# A nanobody interface with RuvC

The target is the crossover junction endodeoxyribonuclease RuvC from Maricaulis maris: MALSVRILGIDPGLRRMGWGVIRVEGSRLSAIAHGVVTPPTAAPLSERLMHLFNSVGDLVRQHGPDEAAIEEAFMAANAASALKLGHARAAAMLAPARAGLPVAEYAARLVKKSVVGTGAADKAQVAAMVGILLPGTKATADAADALAIAICHAHHRRATSLGSAA

The starting binder is a 118-residue nanobody: QGQLVESGGGLVQPGGSLRLSCADAGDNFSSYSMAWYRQAPGKERELVARIGSDGFTFYADFVKGRFTISRDNAKSTLYLQMNSLKPEDTAMYYCARYRRDRGYDRYWGQGTRVTVSA

Structure prediction before any mutation:
């Protein structure tokens, strides 16, 4: 049996954070697990960030990913939303980093282009394409976005690491 | 590149203990992150534990305090202390080394066999 790599994809958010774990064997992709984390909205920011951090840590322990990928903060409706997204991204990123995983970041346009073929894809198009690329997968929109991030990483992971050598 | 050689595997009864070693003949052991993986017959290779170059440790959920990963940089050796062994721990155990900042490929040893049975 060929060696496989498990990739944890994270679509960060303070209200809802999508996550997905895929297996990569050569060119073959399959879903292992996916879901959404929803920190309590009534809790203080620090506790919500702790919830995100602990939840991702649990996922890493449960599913044993080898690598993690997270979407870059690209677009925000306003400054307050941008700051909250930045905080959520940091909490979500620190958990796999603490576990010793390499963590890659991908722009939303690149994720969409990698999965759908156009950087302008909407959520429904992304979800549909995730279902095609990972047969048998029935994910919510948020989980599908996270799986798309993992798929994007699967496609770019070797090129990114080679280009970073210094 | 160095070579990784695992040792310490064997046959043990349920509840028993084993200590696995992984010797790295390479020059820069202390700069690498290290991990133990295992592969049971017919199963995928799965992570058991990681240890960073700084000594930070991480364990898969199924370990539940039974195993301890450690490293001795002076001897260029990685260890896995396995206690309270169960039949489901039967597998080939592999050490791996990698660097988080230099790519995603792992360098693997040949493996050492652990069998837990009466």
């Amino acid at each position: 049996m060929a060696l496989s790599v498990r990739i944890l994809g994270i679509d960060p958010g303070l209200r809802r954070m999508g996550w997905g774990v895929i297996r990569v064997e050569g060119s073959r992709l399959s879903a292992i697990a996916h879901g959404v984390v929803t920190p309590p909205t009534a809790a203080p920011l620090s506790e919500r960030l702790m919830h995100l951090f602990n939840s991702v840590g649990d996922l890493v322990r449960q599913h044993g990913p080898d690598e993690a990928a997270i979407e870059e903060a690209f677009m925000a409706a306003n400054a307050a939303s941008a700051l909250k997204l930045g905080h959520a991204r940091a909490a979500a990123m620190l958990a796999p980093a603490r576990a010793g995983l390499p963590v890659a970041e991908y722009a939303a346009r690149l994720v969409k282009k990698s999965v759908v073929g156009t950087g302008a894809a909407d959520k429904a198009q992304v979800a549909a394409m995730v279902g095609i690329l990972l047969p048998g997968t029935k994910a919510t929109a948020d989980a599908a976005d996270a799986l798309a991030i993992a798929i994007c990483h699967a496609h770019h992971r070797r090129a990114t690491s080679l280009g970073s050598a210094a | 590149q160095g070579q990784l050689v695992e040792s310490g595997g064997g046959l043990v009864q349920p509840g028993g203990s084993l200590r696995l070693s992984c010797a790295d003949a390479g020059d820069n052991f202390s700069s690498y992150s290290m991990a133990w993986y295992r592969q049971a017959p017919g199963k995928e290779r799965e992570l058991v534990a990681r240890i960073g170059s700084d000594g930070f440790t991480f364990y898969a959920d199924f370990v539940k305090g039974r195993f301890t990963i450690s490293r001795d940089n002076a001897k260029s050796t990685l260890y896995l202390q396995m206690n309270s062994l169960k039949p489901e721990d039967t597998a080939m155990y592999y050490c791996a080394r990698y660097r988080r900042d230099r790519g995603y490929d792992r360098y693997w040893g040949q493996g050492t066999r652990v069998t837990v049975s009466a």

The site centres on two target loop segments, G64 to D66 and G100 to P102, with neighbouring helices and strands and the N-terminus. Numbering runs sequentially along each chain, and residues belong to the binder unless labelled as the target's.

In the starting design, CDR2 lies against target D66, R98 and A99, while CDR3 reaches from target G100 to the helix carrying H153. The framework also takes part, notably through salt bridges from E44 to target R6 and R23.

All structures and outcomes here are computed predictions, not measurements. Each design is compared with the baseline, the best design so far.

## CDR2 and CDR3 around the target loops

As a variant of the starting baseline, F56N/R106I is predicted to be a weaker binder. In the baseline, F56 rests against target R98, and R106 hydrogen-bonds to the backbone of target D66. Asparagine lacks the ring and isoleucine's side chain cannot donate that bond, so either change could be responsible. The variant cannot be placed reliably on the target.

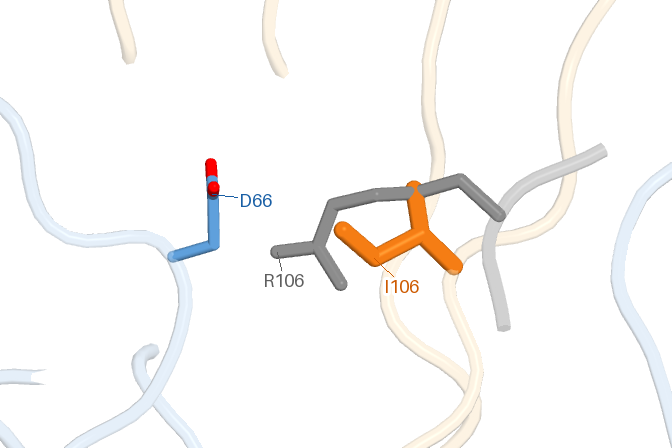
R106I is shown near target D66, with the old side chain gray, the new one orange and target residues blue. The close-ups each come from a single predicted structure, whose polar contacts are dashed; some don't hold up in repeat predictions, and the text doesn't count them.

The R50S variant's predicted grip is looser than before. R50 in CDR2 forms a salt bridge with target D66, hydrogen-bonds to the backbone of target P65 and leans on target L101. Serine is probably too short to support this arrangement, and no dependable pose emerges.

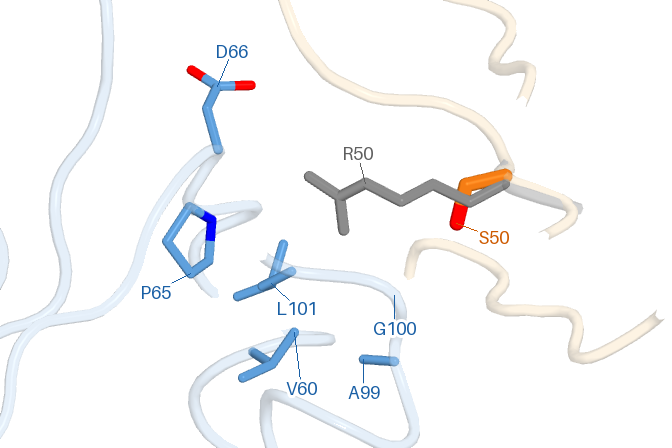
R50S is laid onto the baseline pose near target P65, D66 and L101.

Once R102W/R106N is made, the binder is expected to grip more loosely. R102 has no lasting target contact, whereas R106 bonds to the backbone of target D66. That casts suspicion on R106N, but paired changes and an uncertain pose leave the cause open.

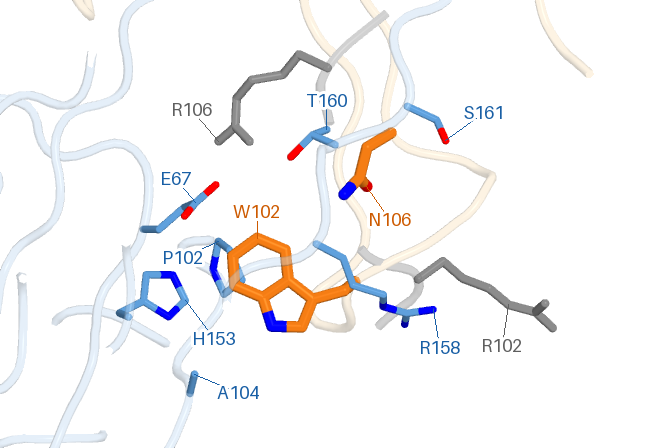
R102W/R106N is shown with target E67, P102, H153 and R158.

F56Y/Y98N is modelled as a weaker binder, with no clear placement. Position 56 keeps an aromatic ring, while position 98 loses the tyrosine that hydrogen-bonds to the backbone of target G100. Asparagine may lack the reach, although the added hydroxyl at 56 could also matter.

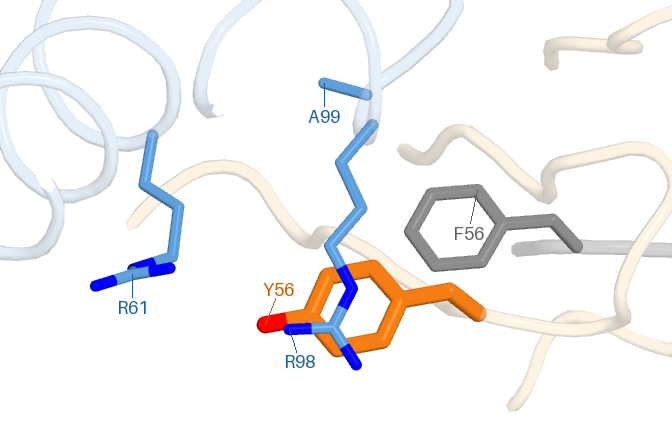
F56Y is shown beside target R61, R98 and A99.

The R50H variant's computed grip is about the same as before. However, the binder adopts a different pose, with H50 against target I132 in place of arginine's contacts around target D66. Histidine therefore does not appear to do arginine's job, and the baseline keeps R50.

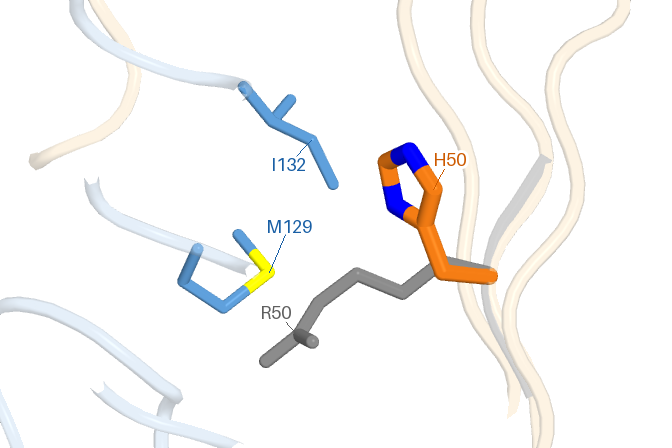
R50H is shown near target M129 and I132, with the old binder laid onto the new pose.

With R100S, the binder is expected to hold the target more loosely. R100 in CDR3 bonds to the backbone of target A97 and lies against target G100 and L101. Serine may offer too little nonpolar surface for this patch, though the variant gives no trustworthy pose to inspect.

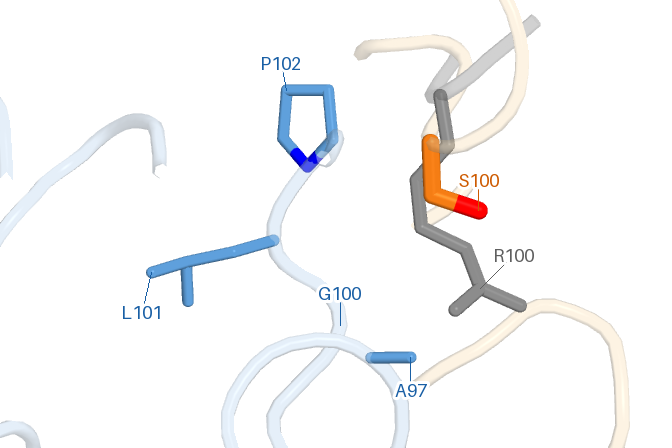
R100S is shown with target A97, G100, L101 and P102.

F56G/Y98W is a weaker binder in the prediction, and its pose is unresolved. Glycine removes the ring that meets target R98, while tryptophan puts a larger ring with different hydrogen-bonding geometry near target G100. Their effects cannot be separated, and the starting design remains the baseline.

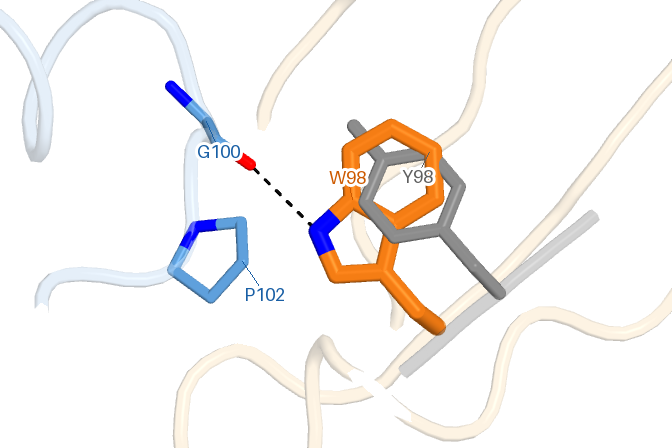
Y98W is shown beside target G100 and P102.

## The CDR2 face near target A99

The G52T variant's predicted grip is tighter, and it becomes the baseline. G52 has no persistent contact, and threonine only grazes target G100. Elsewhere, D61 loses its packing with target Q62, as does Y104 with target S161. These contacts do not explain the gain, though threonine might fill space or stiffen CDR2.

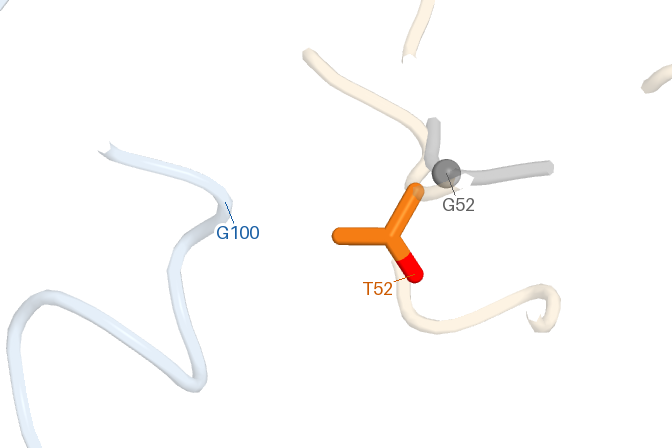
G52T is shown next to target G100.

Once F58I/Y59E is made, the binder is expected to grip more tightly, and both changes carry forward. F58 spans target V60, R61 and A99, whereas I58 meets only A99. Position 59 just brushes target R61 with either side chain.

The pose shifts: D54 gains a salt bridge with target R98, L47 meets target G64 and F56 reaches target A99, while R100 leaves target G100. The benefit may come from this reseating, but neither change can be credited alone.

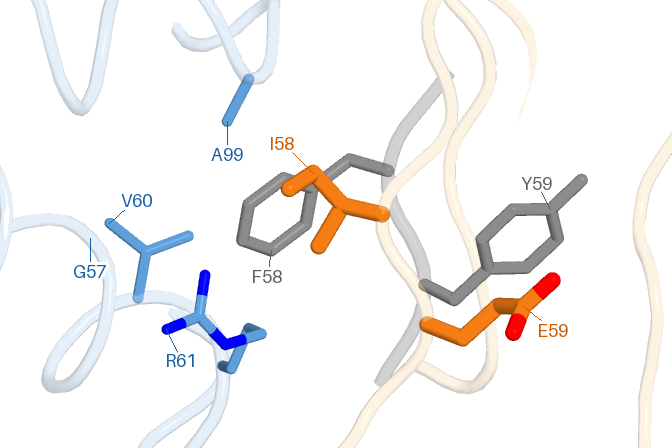
F58I/Y59E is shown with target V60, R61 and A99.

## Along the target's G100 loop

T52L/R100V is predicted to be a stronger binder and becomes the baseline. Leucine settles against target A99 and G100, which threonine only skims. Valine gives up arginine's bond to target A97 and contact with target L101, but stays against target P102. The pose shifts again, and F56 leaves target A99. Nonpolar side chains plausibly suit this alanine, glycine and proline surface.

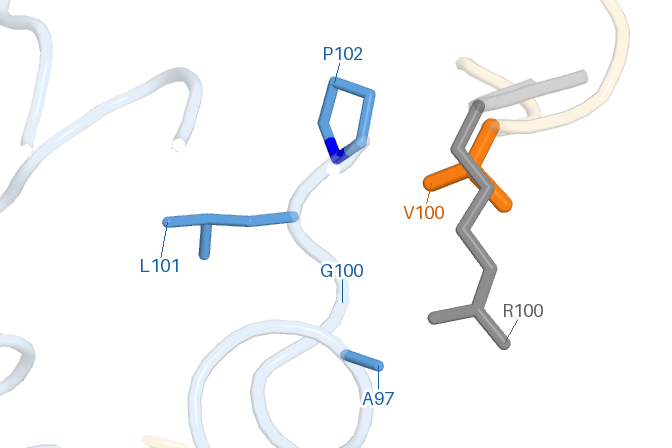
R100V is shown with target A97, L101 and P102.

The V100R variant's modelled grip is looser, so V100 stays. Arginine regains the backbone bond to target A97 and contacts target G100 and P102. R50 also gains a bond to the backbone of target A99, but Y98 loses its packing on target G100. The added bonds may not repay the cost of confining a long, charged side chain beside Y98.

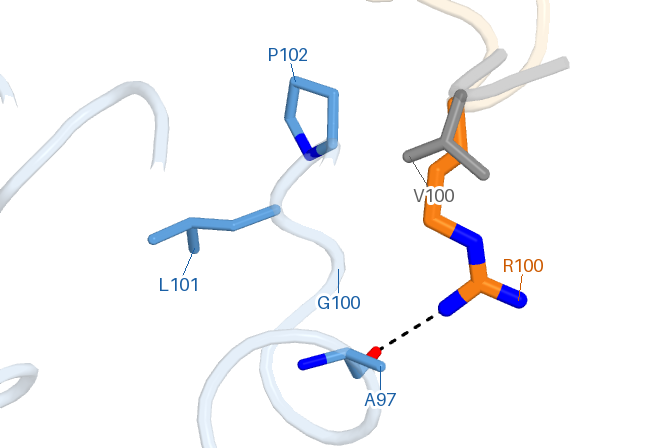
V100R is shown with target A97, G100 and P102.

With Y98R, the binder is expected to grip more loosely, so Y98 stays. The arginine keeps the backbone bond to target G100 but packs against target P102, which V100 no longer contacts. R50 loses its bond to target P65, and R106 trades its backbone bond to target D66 for packing and a salt bridge. Tyrosine's shape seems to matter beyond its hydrogen bond.

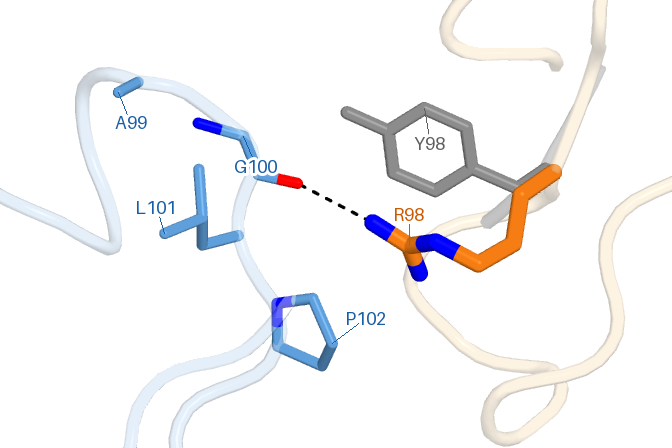
Y98R is shown along target A99 to P102.

L52T is computed to be about as effective a binder as the baseline, which keeps L52. Threonine makes only glancing contact with target R98, A99 and G100, but R50 now reaches target G100 and F56 reaches target A99, perhaps compensating. Together with V100R, this suggests that valine supplies most of the benefit of T52L/R100V.

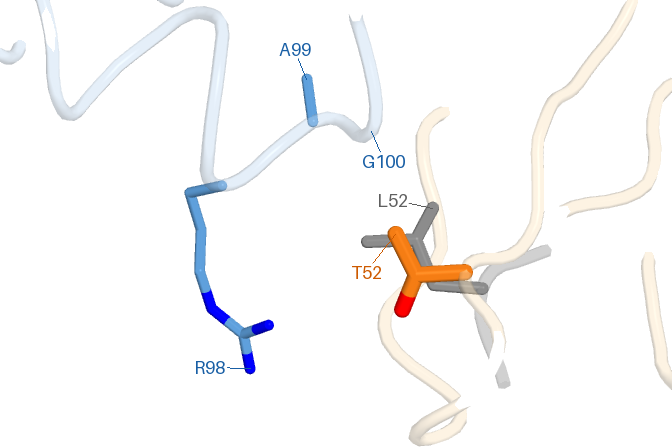
L52T is shown with target R98, A99 and G100.

## CDR2 and CDR1 near the target's R98 helix

The F56Y/I58F variant's predicted grip is looser, and neither change is kept. Y56 still rests on target R98, and F58 again spans target V60, R61 and A99. However, L47 parts from target G64 and L52 from target A99. The larger residue at 58 may hold its neighbours off the surface, although F56Y could contribute.

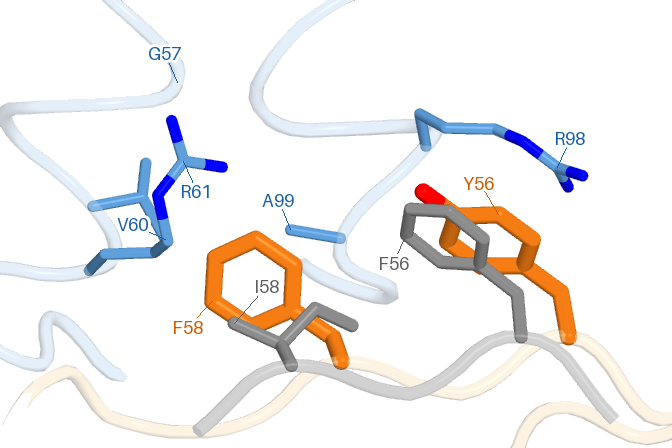
F56Y/I58F is shown with target V60, R61, R98 and A99.

Once D54T is made, the binder is expected to grip far more loosely, so D54 stays. Neutral threonine cannot replace aspartate's salt bridge with target R98, and the variant finds no convincing pose. This charge pair is probably an important anchor.

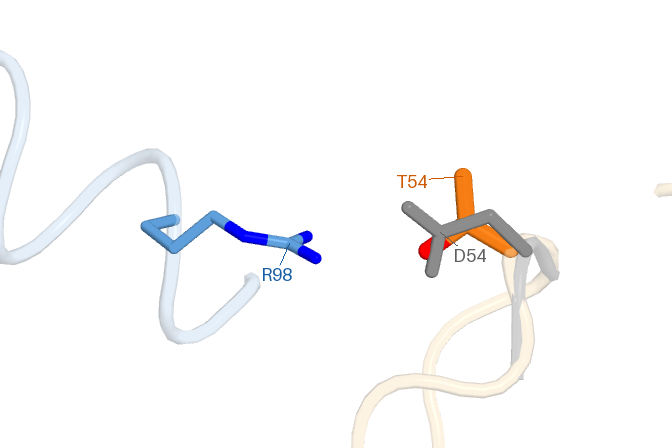
D54T is laid onto the baseline pose beside target R98.

S33V, in CDR1, is predicted to be a stronger binder and is kept. Serine has no consistent target contact, and valine only brushes target G100. So light a contact explains little, though valine may support nearby side chains.

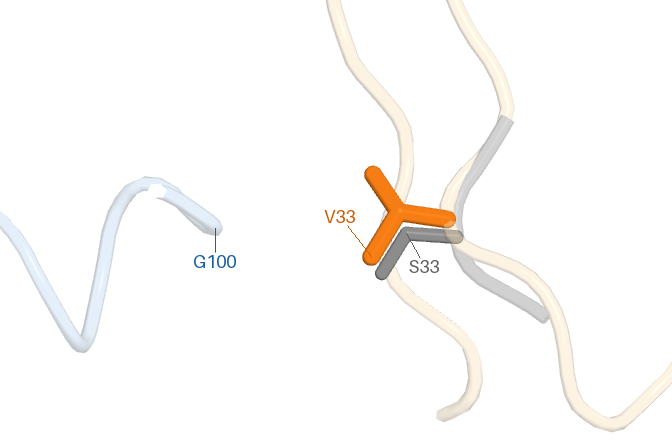
S33V is shown near target G100.

## What the interface asks of a binder

The best design overall carries S33V/G52L/F58I/Y59E/R100V and is predicted to bind far better than the start, through a confidently modelled interface: QGQLVESGGGLVQPGGSLRLSCADAGDNFSSYVMAWYRQAPGKERELVARILSDGFTIEADFVKGRFTISRDNAKSTLYLQMNSLKPEDTAMYYCARYRVDRGYDRYWGQGTRVTVSA

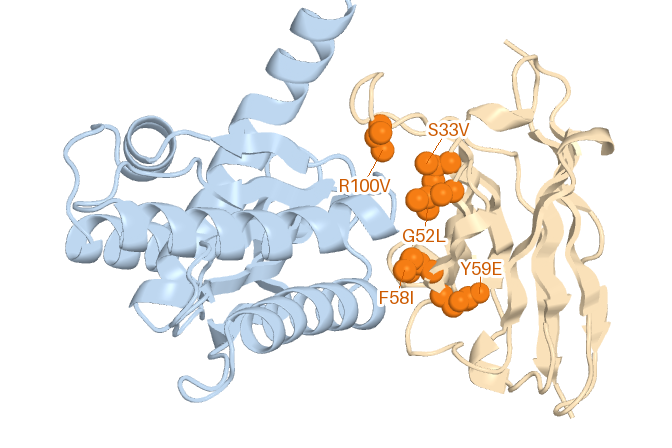
The whole final complex is shown with the target pale blue, the binder pale orange and side chains that differ from the start as orange spheres.

The predictions favor nonpolar cover over target A99 to P102: valine at 100 and 33, leucine at 52 (where threonine does about as well), and isoleucine at 58, tested alongside E59. Around that patch, they favor aspartate at 54 for target R98 and tyrosine at 98 for the backbone of target G100. Arginine at 50 appears to hold this pose through target P65 and L101.

F56 against target R98 and R106 at target D66 also persist, although neither is changed alone. Y104 and the framework residues Y37, E44, R45, L47, D61 and W108 complete the interface, with their preferences untested.

The predictions disfavor serine at 50 or 100, arginine in place of Y98 or V100, and especially replacing the charged D54 with threonine. On this surface, they tend to reward a side chain that fits with its neighbours over one that adds contacts at their expense.